Researcher: The target is the alpha-D-phosphohexomutase alpha/beta/alpha domain-containing protein from a Marinimicrobia bacterium.

Target sequence: MLIRSISGVRGLVKTDLLPKTCAAYAAGVHAMPPDGVIMIGRDSRPSGEQLSDAMVEILLNYGRDVISLGIVPTPRVQFMVERTDAVAGVVITASHNPIEWNGLKFIRGDGTFFPI

Starting nanobody, numbered sequentially: QVQLQESGGGLVQPGGSLRLSCTASESFDGIVYIGWYRQISGKERELVARIWNEGGTPDYSDSVKGRFTITRDNTKNTVYLQMNSLKRGDTAVYYCNARTFRDLRYRYIWGQGTQVTVSS

Structure prediction before any mutation:
Amino acid sequence: MLIRSISGVRGLVKTDLLPKTCAAYAAGVHAMPPDGVIMIGRDSRPSGEQLSDAMVEILLNYGRDVISLGIVPTPRVQFMVERTDAVAGVVITASHNPIEWNGLKFIRGDGTFFPI
Amino acid sequence: QVQLQESGGGLVQPGGSLRLSCTASESFDGIVYIGWYRQISGKERELVARIWNEGGTPDYSDSVKGRFTITRDNTKNTVYLQMNSLKRGDTAVYYCNARTFRDLRYRYIWGQGTQVTVSS
């Protein structure tokens, strides 16, 4: 079951938030902002690597360059999107949830969250 | 400015073979992988094969496994796609593609495409 909120989506990484599940969200991240670079970061959860790679590959297929900050706190991604020419950001994180969860948070060019 | 140049496309009968080549410029440092996508008329581009810069087993789509082989000649900055036992369903425009990572930035680079036509 995917849980939606104002800042994004989260779910179980074995059943609900899979690499292929990322396609709809990557399409949204591509469709909403103007043309430009998308920035991505993640927390240290093991599942984040596969989700990050899926998001990057799909955005590249849409013709977007992607800046990857690697493992960084959510506020760092928000700050970097706001202070650079990146037009949107994605953070792969589930905050305090157990390790079997992950999520996607979506960040506008001004550093604020937005729903997909 | 990295560029990709393809060659080797053409017309071939079913069961035949072709070899595609893709040559990259000297400034191709930071390659994550290089390989081939194809676009069958009326469909989206799909991965055919790719070879990772770090090594390991190349990736192949299920539709080409056992028939196509991707190899790389590092001395010529060239990747080859050997296509054997070609079928009419392999008719497509074949694009060389590279994924690069430089200055924290992932980027795709595409060739212009080369037509492969398999017809009786």
């Amino acid at each position: 079951m995917l849980i939606r909120s104002i800042s994004g989506v989260r779910g179980l990484v074995k059943t609900d938030l899979l690499p292929k599940t990322c396609a709809a969200y990557a399409a949204g991240v591509h469709a909403m902002p103007p043309d430009g670079v998308i920035m991505i970061g993640r927390d240290s959860r093991p599942s984040g690597e596969q989700l990050s790679d899926a998001m990057v590959e799909i955005l590249l297929n849409y013709g977007r360059d992607v800046i990857s900050l690697g493992i960084v706190p959510t506020p760092r991604v928000q700050f970097m999107v706001e202070r650079t020419d990146a037009v949107a950001g994605v953070v792969i994180t589930a905050s305090h949830n157990p390790i079997e969860w992950n999520g996607l948070k979506f960040i506008r060019g001004d550093g604020t969250f937005f729903p997909i | 400015q990295v560029q990709l140049q393809e060659s080797g496309g053409g017309l071939v009968q079913p069961g035949g073979s072709l070899r595609l080549s893709c040559t990259a410029s000297e400034s191709f440092d930071g390659i994550v992988y290089i390989g081939w996508y194809r676009q069958i008329s009326g469909k989206e581009r799909e991965l055919v094969a790719r070879i990772w810069n770090e090594g390991g087993t190349p990736d192949y789509s299920d539709s080409v496994k056992g028939r196509f082989t991707i190899t790389r000649d590092n001395t010529k900055n060239t990747v080859y796609l050997q296509m054997n036992s070609l079928k009419r369903g392999d008719t497509a425009v074949y694009y060389c593609n590279a994924r690069t990572f430089r200055d924290l930035r992932y980027r795709y680079i595409w060739g212009q495409g080369t037509q492969v036509t398999v017809s009786s």

Modeller: All structures and binding effects here come from prediction rather than laboratory measurement.

Researcher: Does binding survive the binder edits D29F/Y106H/Y108F intact?

Modeller: Yes, and it is predicted to improve, making this mutant the current lead. In CDR3, H106 keeps tyrosine's packing on target V56 and L60 and its backbone hydrogen bond to target V66, but no longer packs on S68. F108, like tyrosine, lies against target L60 and N61. Position 29, in CDR1, makes no steady contact before or after. Binder Y33 gains packing and a hydrogen bond with target E57. No single edit can take the credit.

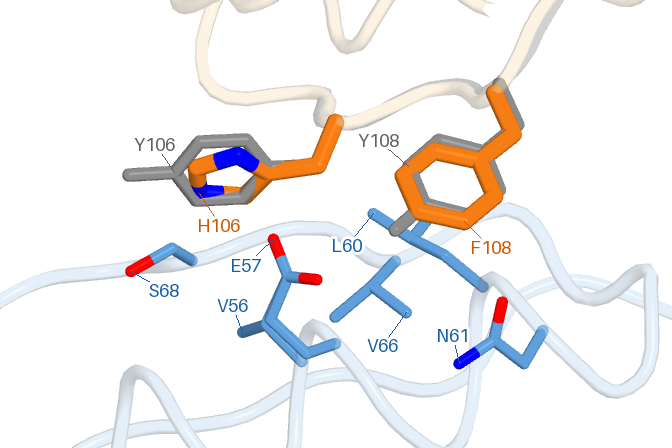
Y106H/Y108F near target V56, L60, N61 and V66, with old side chains gray, new ones orange and target residues blue. The close-ups each come from a single predicted structure, whose polar contacts are dashed; the text counts only contacts that most of the models share.

Researcher: Does R99P cost us anything?

Modeller: Yes, predicted binding falls sharply, and the model cannot confidently place the binder. In the current lead, R99 of CDR3 forms salt bridges with D53 and E57 on the target's helix and packs against E57 and L60. Proline removes that charge and may also distort the loop.

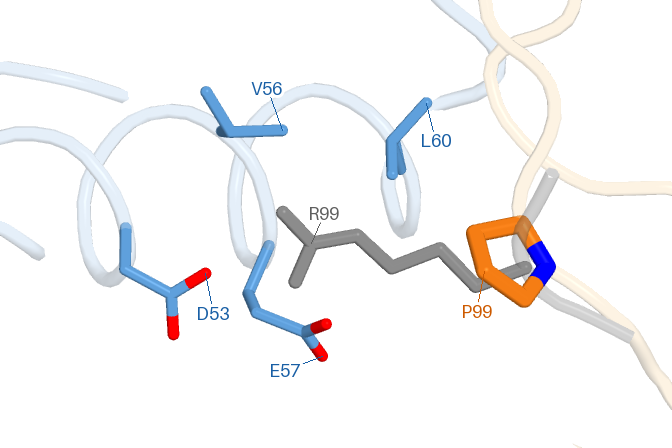
R99P overlaid on the current lead's pose, near target D53, E57 and L60.

Researcher: Would H106E make the binder better?

Modeller: Probably not; it looks far worse, with no reliable docking. Glutamate replaces the ring resting on target V56 and L60 with a negative charge, which likely suits neither those hydrophobic residues nor the acidic surroundings.

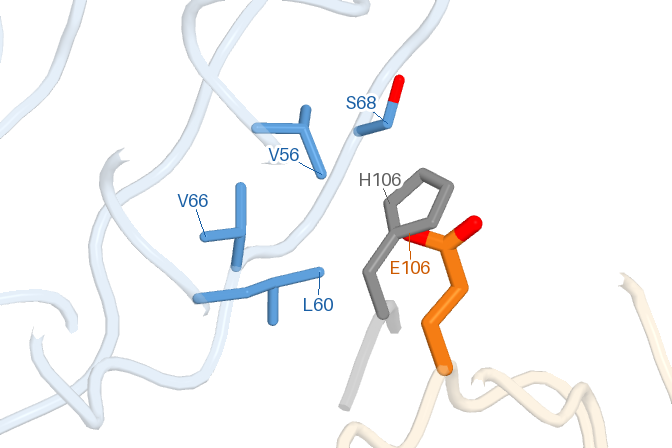
H106E overlaid on the current lead's pose, near target V56, L60 and V66.

Researcher: Is this binder improved by F108P?

Modeller: It appears not; predicted binding worsens greatly and no convincing complex forms. Proline probably cannot cover target L60 and N61 as phenylalanine does, and it constrains the backbone.

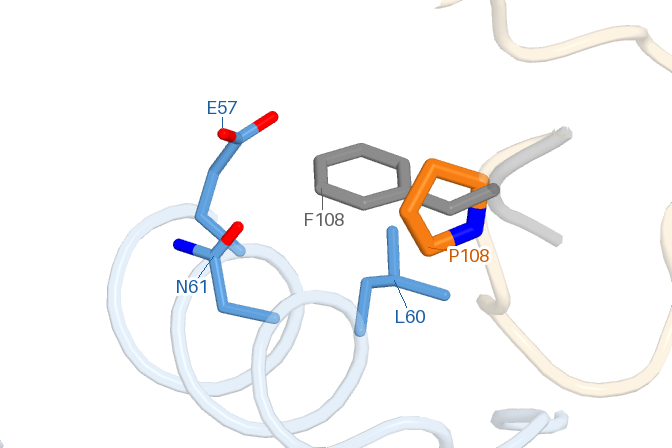
F108P overlaid on the current lead's pose, near target L60 and N61.

Researcher: Summarise the binding consequence of R99K/R105K/F108W.

Modeller: Greatly reduced predicted binding, with no dependable placement. Binder R105, in CDR3, packs on target D65 and I67 and pairs with D65's charge. Both lysines stay positive but lack arginine's broad hydrogen-bonding tip, while tryptophan might crowd target L60. Any of the three could be responsible.

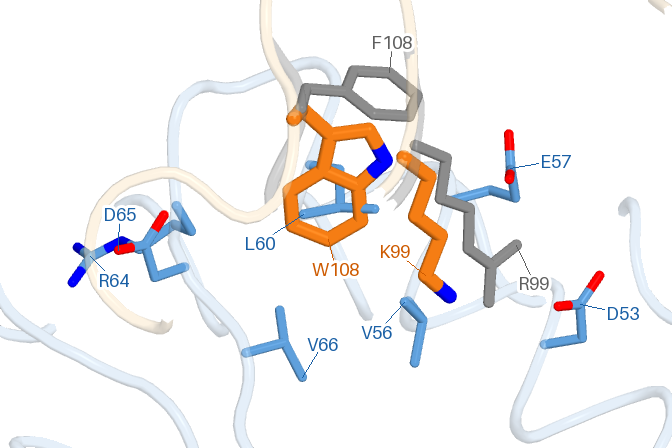
R99K and F108W overlaid on the current lead's pose, near target D53, E57 and L60.

Researcher: Imagine the current lead with only H106I. How would its affinity compare?

Modeller: Predicted affinity is much lower, and the binding position becomes uncertain. Isoleucine is hydrophobic, so that property alone seems insufficient beside target V56 and L60. The flat rings of histidine and tyrosine may fit better than a branched side chain.

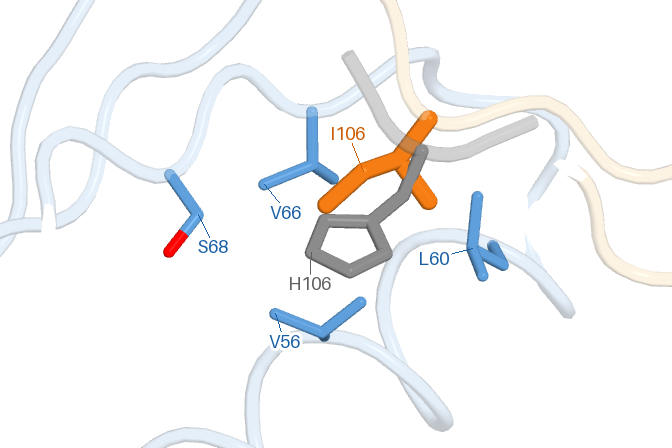
H106I overlaid on the current lead's pose, near target V56, L60 and V66.

Researcher: Does binding survive R99S/F101R/F108Y intact?

Modeller: No, it weakens greatly in the prediction. Serine loses R99's steady contacts, including both salt bridges, and binder Y33 lets go of target E57. CDR3 position 101 only grazes target S68 either way, and Y108 still packs on target L60 and N61. That suggests R99S, though this mutant does not isolate it.

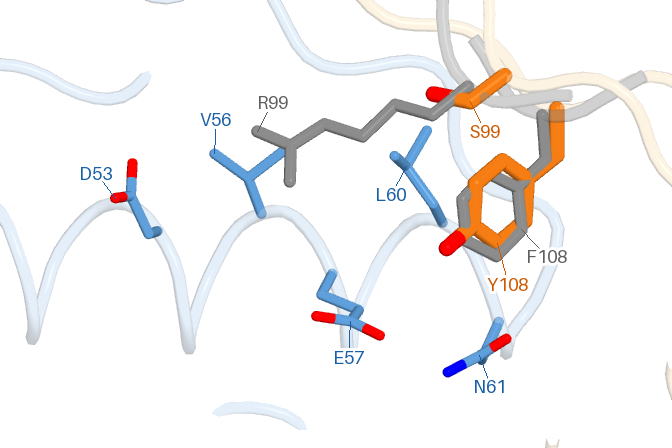
R99S and F108Y near target D53, E57, L60 and N61.

Researcher: Does P58K cost us anything?

Modeller: No, it gains predicted binding and becomes the current lead. Neither proline nor lysine at this CDR2 position steadily touches the target, so contacts do not explain the gain. Backbone freedom or added positive charge might help.

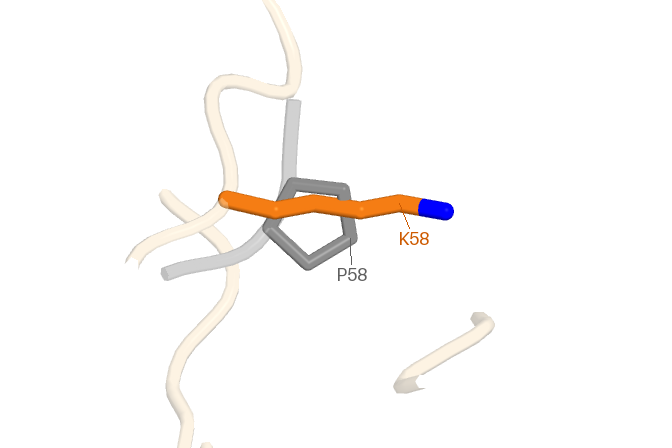
P58K, with no target residue close enough to draw.

Researcher: Would R99F/R105F/H106G make the binder better?

Modeller: Probably not; it looks much worse, and the model settles on no arrangement. The phenylalanines cannot replace the arginines' salt bridges to target D53, E57 and D65, and glycine leaves no side chain to cover target V56 and L60. Their separate effects are unknown.

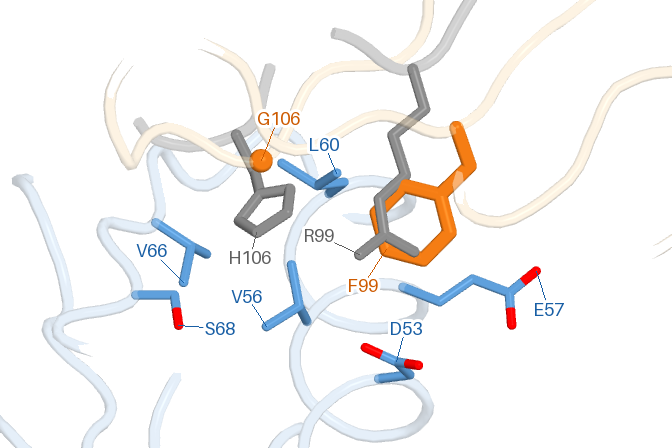
R99F and H106G near target D53, V56, E57 and L60.

Researcher: Is this binder improved by R99Q?

Modeller: It appears not; modelled binding drops steeply, without a trustworthy complex. Glutamine can hydrogen-bond but is shorter and neutral, suggesting that target D53 and E57 need more than a polar partner.

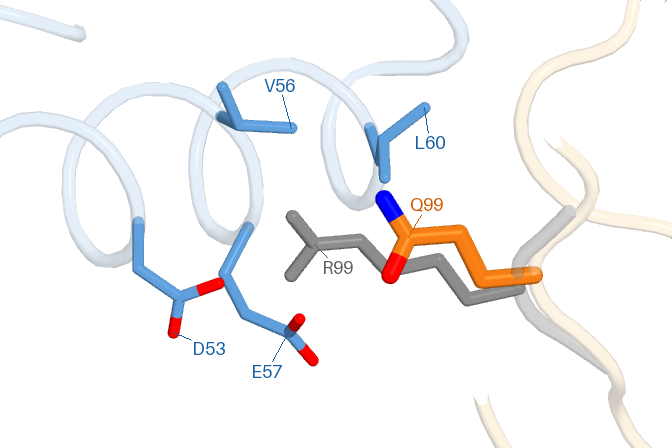
R99Q overlaid on the current lead's pose, near target D53 and E57.

Researcher: Summarise the binding consequence of L104P.

Modeller: Severely reduced predicted binding, with no confident docking. Binder L104, in CDR3, makes a backbone-to-backbone hydrogen bond with S68 in a target strand. Proline lacks an amide hydrogen and restricts the backbone, so it probably disrupts this pairing.

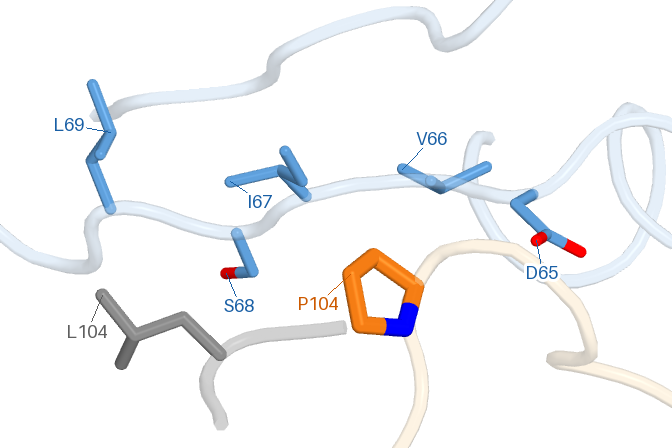
L104P overlaid on the current lead's pose, near target I67 and S68.

Researcher: Imagine the current lead with only W52L. How would its affinity compare?

Modeller: Far lower affinity is expected, and the binder finds no clear position. W52, in CDR2, merely brushes target D53, too little to explain the loss. Its large ring may support neighbouring binder loops.

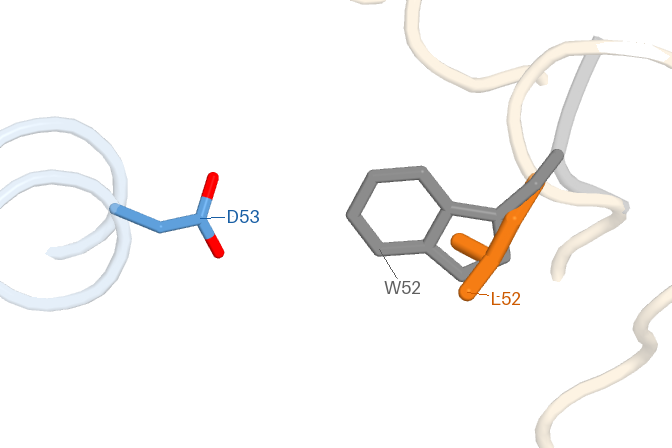
W52L overlaid on the current lead's pose, near target D53.

Researcher: Does binding survive Y33M/R107G/F108S intact?

Modeller: No, it weakens drastically in the model, leaving the docking unresolved. Methionine lacks the hydroxyl Y33 can offer target E57. Glycine removes R107's packing and salt bridge with target D65, and serine gives up the ring against target L60 and N61. Each loss could contribute.

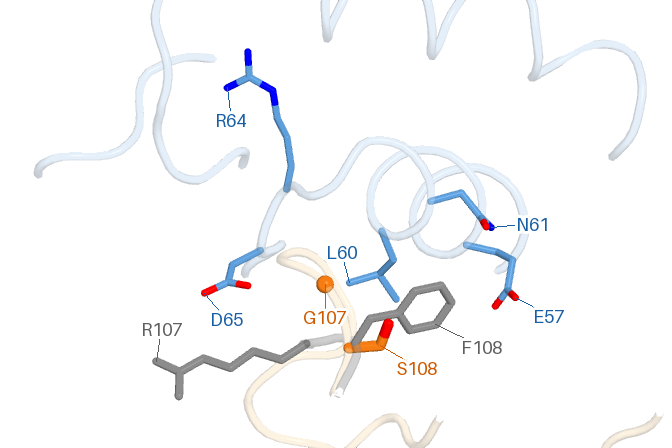
R107G and F108S overlaid on the current lead's pose, near target L60, N61 and D65.

Researcher: Does K58P/H106E/F108Y cost us anything?

Modeller: Yes, a great deal of predicted binding, along with any reliable placement. Positions 58 and 108 return to starting residues compatible with docking. H106E, which puts a charge beside target V56 and L60, was already very damaging alone and is the likeliest cause.

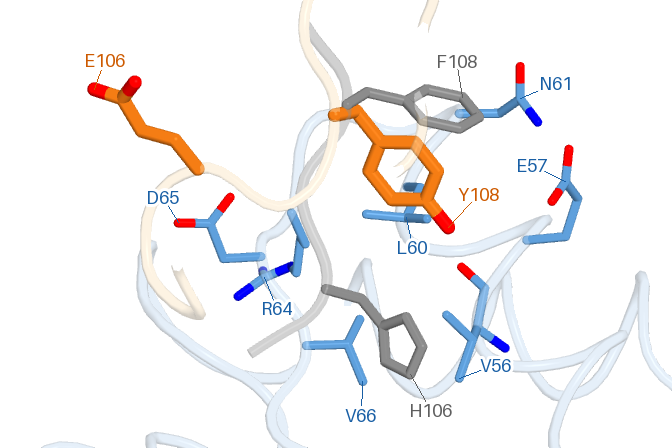
H106E and F108Y overlaid on the current lead's pose, near target V56, L60 and N61.

Researcher: Would I34M make the binder better?

Modeller: Probably, yes; predicted binding improves, and this mutant becomes the current lead. Position 34, in CDR1, has no steady target contact with either residue. An effect on internal packing beside binder Y33 is possible, but the contacts offer no explanation.

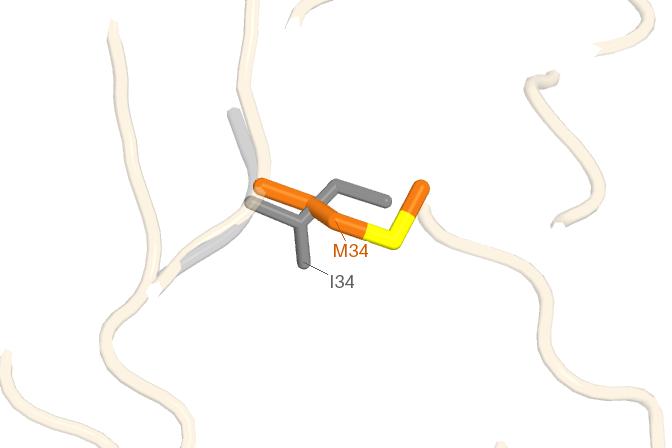
I34M, with no target residue close enough to draw.

Researcher: Is this binder improved by R99L?

Modeller: It appears not; predicted binding is far poorer. Leucine only skims target L60 and loses the salt bridges to target D53 and E57, while binder Y33 also releases E57. A new hydrogen bond from binder H106 to target S68 apparently cannot compensate.

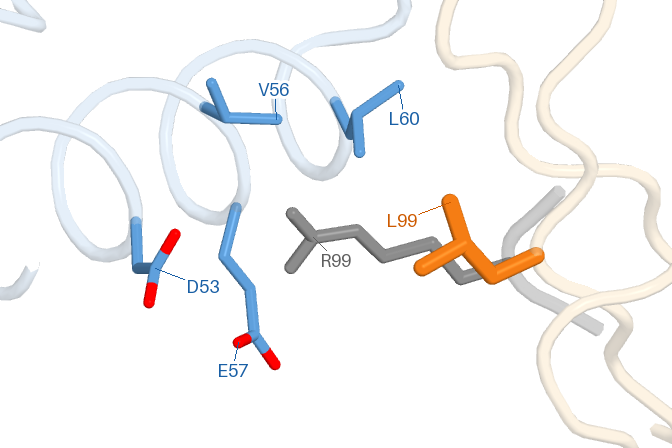
R99L near target D53, E57 and L60.

Researcher: Which design is best overall?

Modeller: The one carrying D29F/I34M/P58K/Y106H/Y108F. It has a confidently modelled interface and is predicted to bind far better than the starting nanobody.

Its sequence: QVQLQESGGGLVQPGGSLRLSCTASESFFGIVYMGWYRQISGKERELVARIWNEGGTKDYSDSVKGRFTITRDNTKNTVYLQMNSLKRGDTAVYYCNARTFRDLRHRFIWGQGTQVTVSS

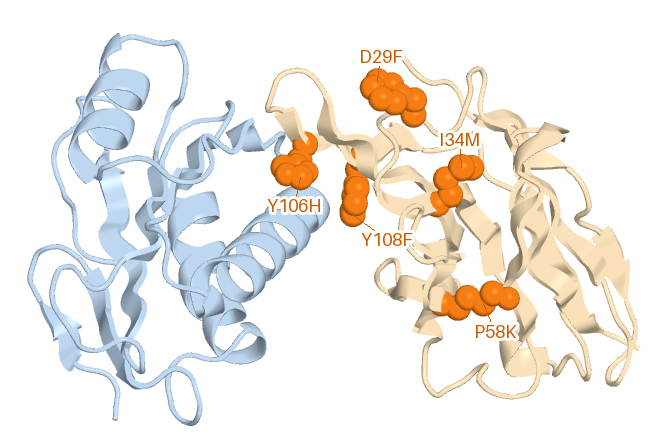
The final complex, with the target pale blue, the binder pale orange and changed side chains as orange spheres.

Researcher: What does this target want from a binder?

Modeller: The predictions favor arginines facing its acidic residues: binder R99 at target D53 and E57, R50 at E57, and R105 and R107 at D65. The evidence is strongest for R99, where every replacement tried alone fares far worse. Binder Y33 and framework Y37 add hydrogen bonds to target E57 and N61, respectively.

They also favor flat rings at binder 106, over target V56 and L60, and at binder 108, over target L60 and N61; the best design uses histidine and phenylalanine. The backbone at binder 104 and 106 should stay able to pair with target S68 and V66. Positions without steady contact, such as binder 34 and 58, can still bring predicted gains.

Avoid neutral residues at binder 99, glutamate or isoleucine at 106, proline at 104 or 108, and shrinking W52 to leucine, however slight its contact looks.